Nanobody variants against a putative phosphoglycerate mutase from Ezakiella

A proline stands out in this site on the putative phosphoglycerate mutase from Ezakiella, set in a partly hydrophobic loop near a group of aromatic residues on helices.

Target sequence: MIYIMRHGTTPYNKEGRLQGQRDIPLSEEGINQAKEAALRLKDIHFDEIYSSDLMRAHKTAEIIARFHDTGGVINDRRLREIGLGTWEGKTYDYLRNNEPDYVLFYNSPQLYKGDIPEKYSDVLKRLNDFFNELDHDKDILVVSHGFVIYHLLKDIHNYEPIVPIDNCEVIKYDFKNNTFERNFMR

Starting nanobody: EVQLVESGGGLVQPGGSLRLSCAASGFTLSDFDYIGWVRRAPGKGEELVARINLDTGKTSYADSVKGRFTISADISKNTAYLQMNSLRVEDTAVYYCARWSLNGGSPFNASTYWGQGTLVTVSS

Numbering is sequential along each chain, with no antibody scheme applied. The proline is target P164. The binder's CDR3 meets both it and the aromatic group, while framework residues reach target Y159, I162, R182 and N183. All effects on binding are estimated from computed structures, and none has been tested experimentally. Each mutant is built on, and compared with, the best design so far, called the working design.

The T112→W mutant, modelled in complex with the target, appears to be a far weaker binder. In CDR3, T112 lies against target D166 and hydrogen bonds with it and with the backbone of P164. With tryptophan, the binder cannot be placed reliably. The indole probably needs more room than this close polar fit allows, and T112 stays.

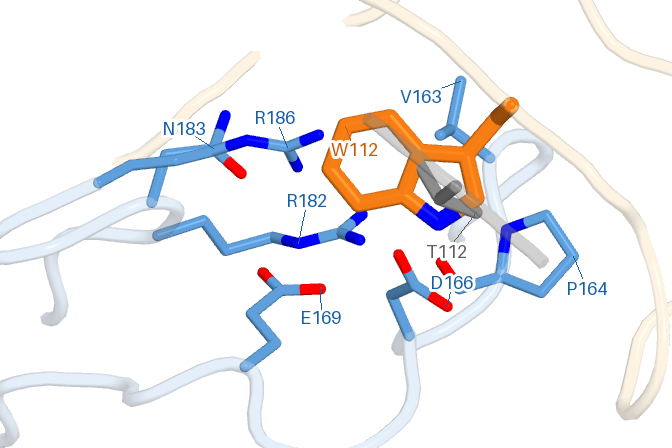
T112→W near target P164 and D166, with the old side chain gray, the new one orange and target residues blue. These views use one predicted model apiece and draw its polar contacts as dashes; the text goes by what most predictions agree on, which may be fewer bonds.

The predicted effect of G105→H on binding is negative. This CDR3 glycine hydrogen bonds through its backbone to target R96 and Y106, whereas the histidine mutant gives no dependable binding geometry. A side chain may interfere with the turn the loop makes here. Glycine is retained.

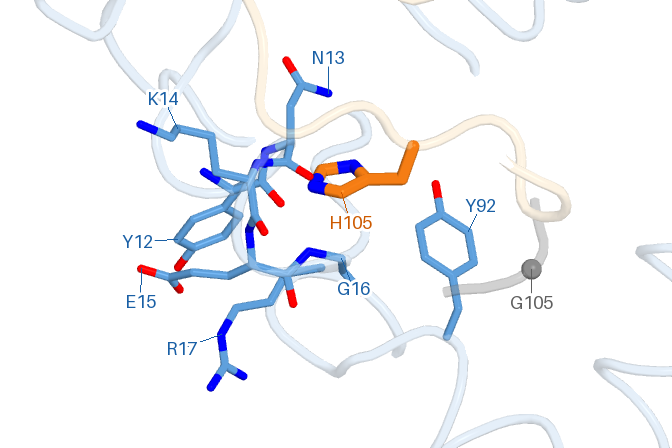
G105→H, laid onto the earlier design's pose, near target N13, G16 and Y92.

In the S106→D mutant, the binder's hold on the target is computed to be far stronger. Serine and aspartate both rest against target Y92, so the contacts at this CDR3 position do not explain the gain. One possibility is that the carboxylate benefits from the positive charge of nearby target R96. This mutant becomes the working design.

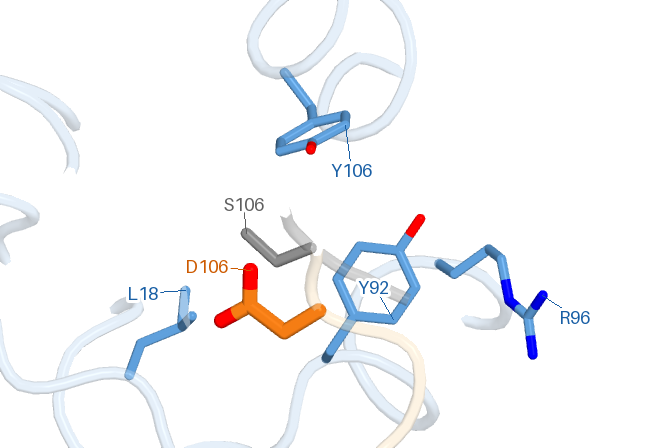
Binder S106→D with target L18, Y92, R96 and Y106.

With A110→K introduced, predicted affinity falls sharply. The methyl group of A110, in CDR3, sits against target P164, and the lysine mutant finds no trustworthy placement. A long, charged side chain is probably hard to accommodate at such a compact nonpolar contact. Alanine stays.

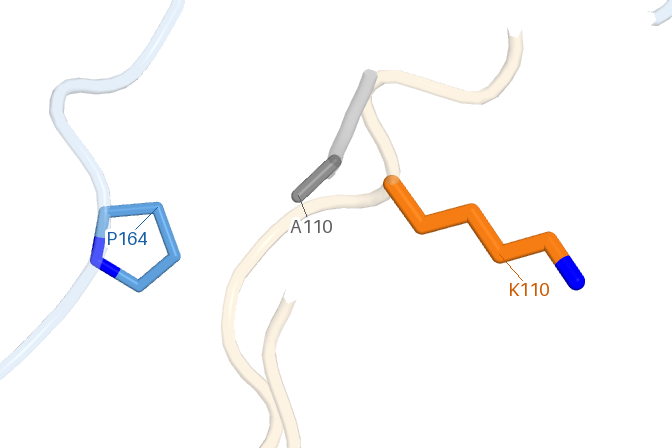
A110→K beside target P164.

Were the binder to take on N103→R, the expected result would be improved binding. The CDR3 asparagine only grazes target N13 and G16. Arginine lies along N13 and hydrogen bonds to target N167, suggesting that its length brings a donor within reach of a partner that asparagine misses. R103 joins D106 in the working design.

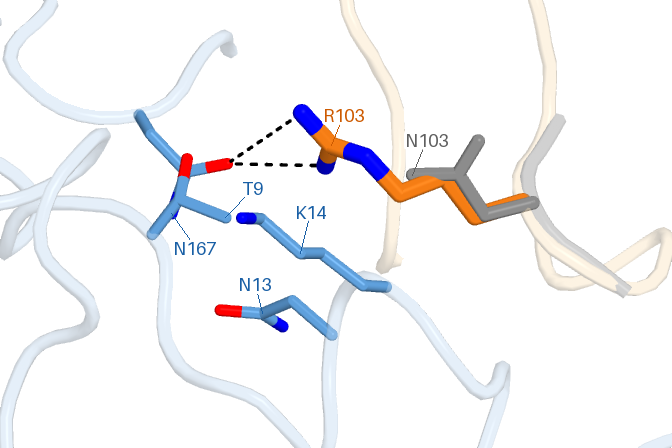
N103→R with target T9, N13, K14 and N167.

With I52→L/T56→S, modelled target engagement improves relative to the working design. Neither CDR2 position keeps a steady contact with the target before or after, although framework V38 now meets target I162. These conservative replacements may act indirectly, by adjusting how the nanobody sits. Their contributions cannot be separated, and both are carried forward.

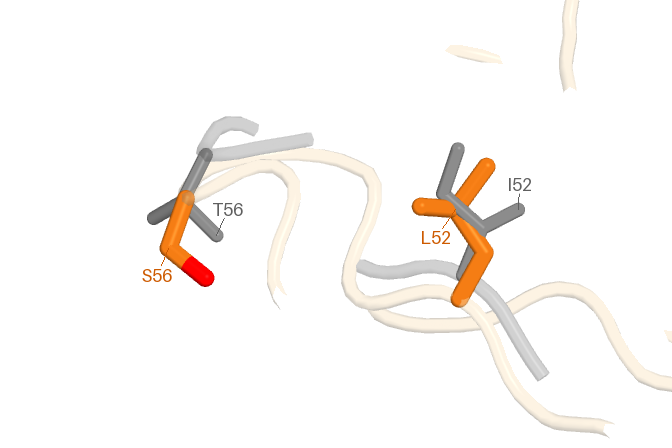
I52→L/T56→S, with no target residue close enough to be drawn.

Modelled on the target, the P107→R/A110→V mutant seems a much weaker binder. In CDR3, P107 rests on target Y92 and Y106; arginine instead contacts Y106 and Y150 and adds backbone-mediated hydrogen bonds with Y106. Valine keeps alanine's contact with target P164 and extends to D166. Elsewhere, binder R103 trades target N167 for the backbone of K14, and framework V38 and E46 leave target I162. The binder appears to shift, but this pair alone cannot show which replacement is responsible. Neither is kept.

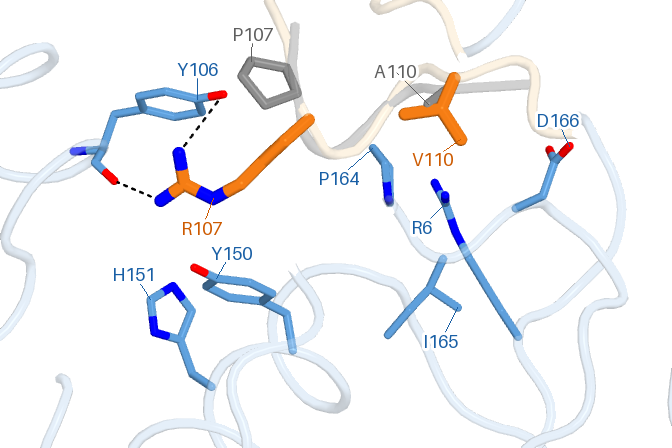
P107→R/A110→V with target Y106, Y150, P164 and D166.

The computed effect of P107→R alone is about neutral. Arginine gives up target Y92 but stays against target Y106 and hydrogen bonds with it, apparently an even exchange. The framework contacts with target I162 survive. This points to valine as the source of the paired mutant's loss, at least alongside R107, and suggests that even modest extra bulk at binder position 110 is costly. The working design keeps P107.

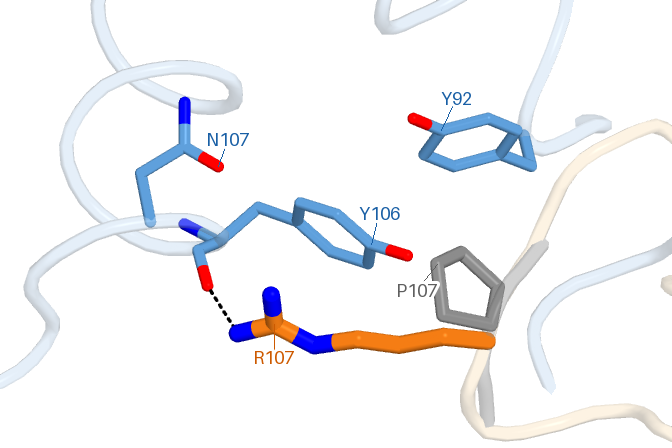
Binder P107→R with target Y92, Y106 and N107.

In the P107→F mutant, the binder's predicted hold is far weaker. Phenylalanine exchanges proline's seat on target Y92 and Y106 for Y150, I162, V163 and P164, while its backbone hydrogen bonds to Y106. Those hydrophobic contacts look attractive, but binder V38 and E46 lose target I162, and binder R103 loses its bond to target N167. The rigid ring may wedge the interface apart where a flexible arginine can bend away. It is not adopted.

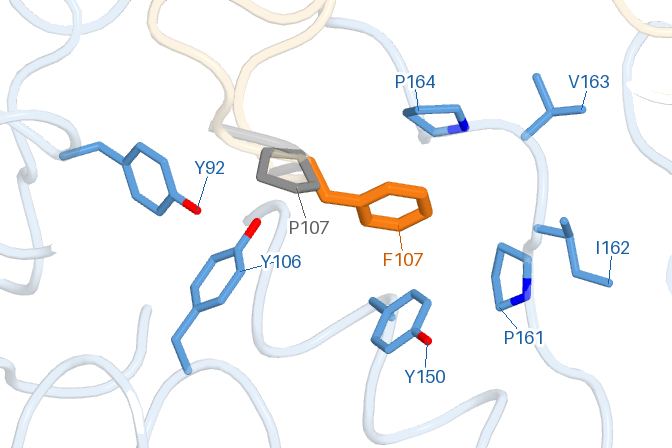
P107→F with target Y106, Y150, I162, V163 and P164.

With D106→G introduced, computed affinity drops steeply. In the current working design, the aspartate leans on target Y92 and also hydrogen bonds to target Y106. Glycine merely brushes Y106, neighbouring binder P107 moves from these tyrosines to target Y150, and binder R103 lets go of target N167. Together with the serine comparison, this suggests that the carboxylate helps seat this whole stretch of CDR3. D106 stays.

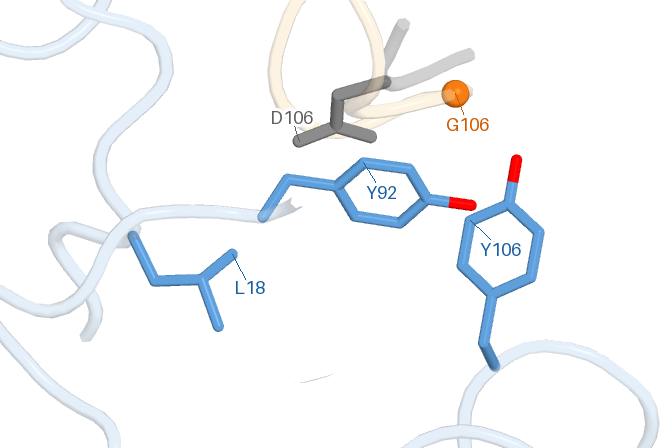
Binder D106→G with target L18, Y92 and Y106.

Giving the binder A110→H would be expected to cause a large loss of binding. Alanine's snug contact with target P164 gives way to a model too uncertain to interpret. Lysine, valine and histidine differ in chemistry but are all larger than alanine, which makes crowding the simplest shared explanation. The working design is unchanged.

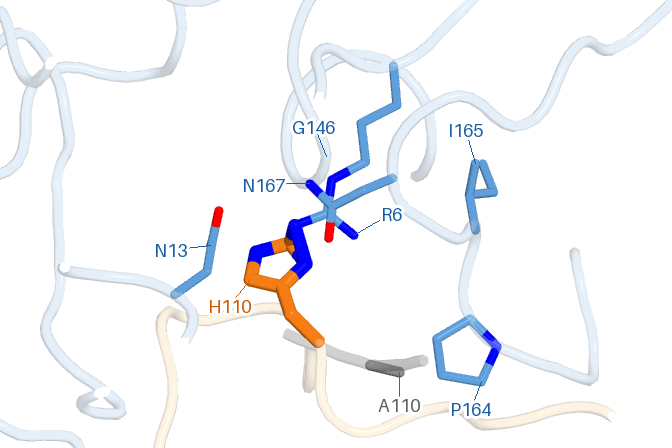
A110→H with target R6, N13, P164, I165 and N167.

With W100→F/G104→R, predicted target engagement is greatly reduced. In CDR3, W100 covers target V163 and P164, while G104 only skims target G16, Y92 and D93. The mutant has no reliable bound arrangement. A smaller ring could cover less hydrophobic surface, or arginine could disturb the loop, but the pair does not distinguish these possibilities. Both replacements are dropped.

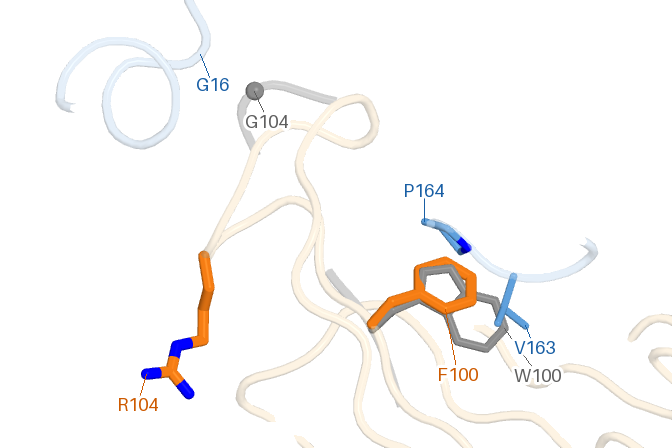
W100→F/G104→R, laid onto the earlier design's pose, with target G16, V163 and P164.

The D106→G/A110→V mutant, modelled with the target, looks like a far weaker binder. The original residues engage target Y92, Y106 and P164, and the new ones cannot be positioned with confidence. The result agrees with the earlier mutants carrying either replacement, though it does not apportion the loss. D106 and A110 remain.

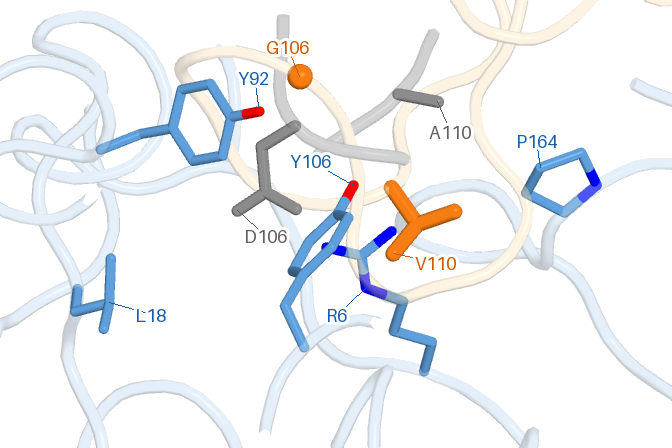
D106→G/A110→V with target R6, L18, Y92, Y106 and P164.

The modelled effect of G104→Y on binding is negative. Where glycine makes only glancing contact, tyrosine lies against target E15 and G16 and hydrogen bonds to the backbone of K14. However, binder R103 loses target N167, and framework V38 and E46 lose target I162. Accommodating the ring seems to cost more elsewhere than it gains locally, so G104 is kept.

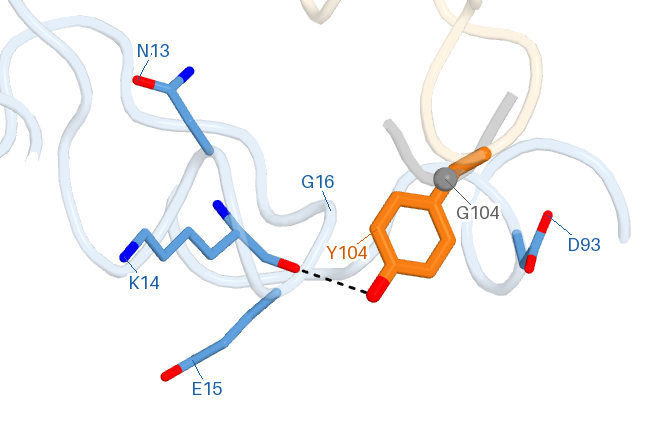
G104→Y with target N13, K14, E15, G16 and D93.

In the N109→P mutant, the binder's hold is expected to be much weaker. This CDR3 asparagine nestles against target N13 and hydrogen bonds to its side chain and backbone. The proline mutant yields no credible placement. Proline lacks hydrogen bond donors and restricts the backbone, and either property could account for the loss. N109 stays.

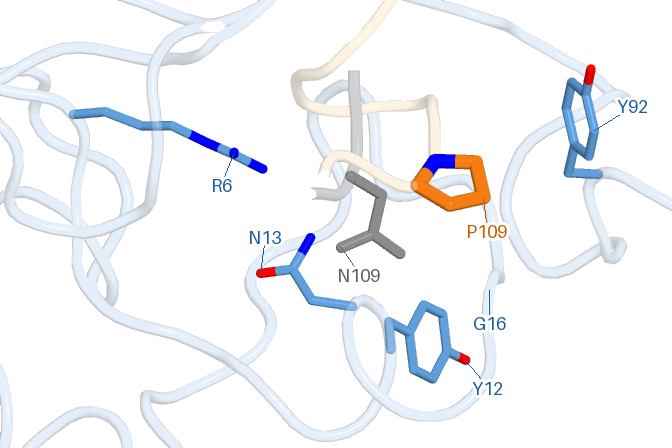
N109→P with target R6, Y12, N13, G16 and Y92.

The best design overall carries I52→L/T56→S/N103→R/S106→D. It is predicted to bind far better than the starting nanobody, and its interface is modelled with confidence.

Final nanobody: EVQLVESGGGLVQPGGSLRLSCAASGFTLSDFDYIGWVRRAPGKGEELVARLNLDSGKTSYADSVKGRFTISADISKNTAYLQMNSLRVEDTAVYYCARWSLRGGDPFNASTYWGQGTLVTVSS

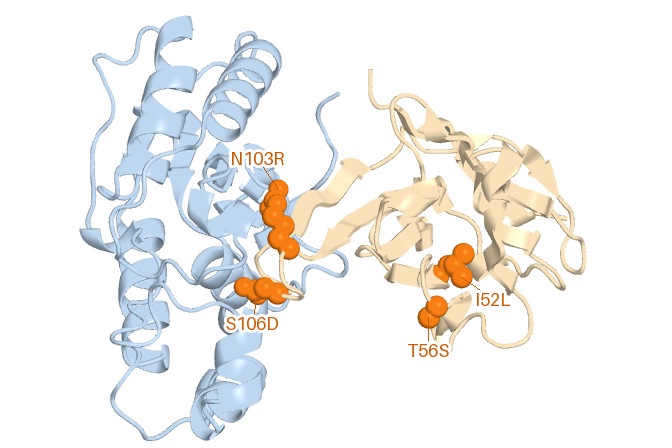
The whole final complex, with the target pale blue, the binder pale orange and side chains that differ from the start as orange spheres.

The predictions favor a CDR3 that combines well-placed polar groups with a close nonpolar fit. Binder position 106 prefers aspartate to serine or glycine beside target Y92 and Y106, and position 103 benefits from an arginine long enough to reach target N167. Binder N109 supplies an amide for target N13, and binder T112 a small polar side chain at target P164 and D166. Binder position 110 does best with alanine against P164, while position 107 accepts proline or arginine.

Binder W100 covers target V163 and P164, and binder F108 sits among target Y106, F147, Y150 and H151, although neither is varied on its own. The framework completes the modelled interface, with V38, E46 and L48 around target I162 and W114 against target V163, R182 and N183. In CDR2, L52 and S56 are favored as a pair.

The predictions argue against larger side chains at binder positions 110 and 112, aromatic rings at 104, 105 and 107, and proline at 109. They also disfavor new local contacts that come at the expense of the framework's seat on target I162 and the hydrogen bond to target N167.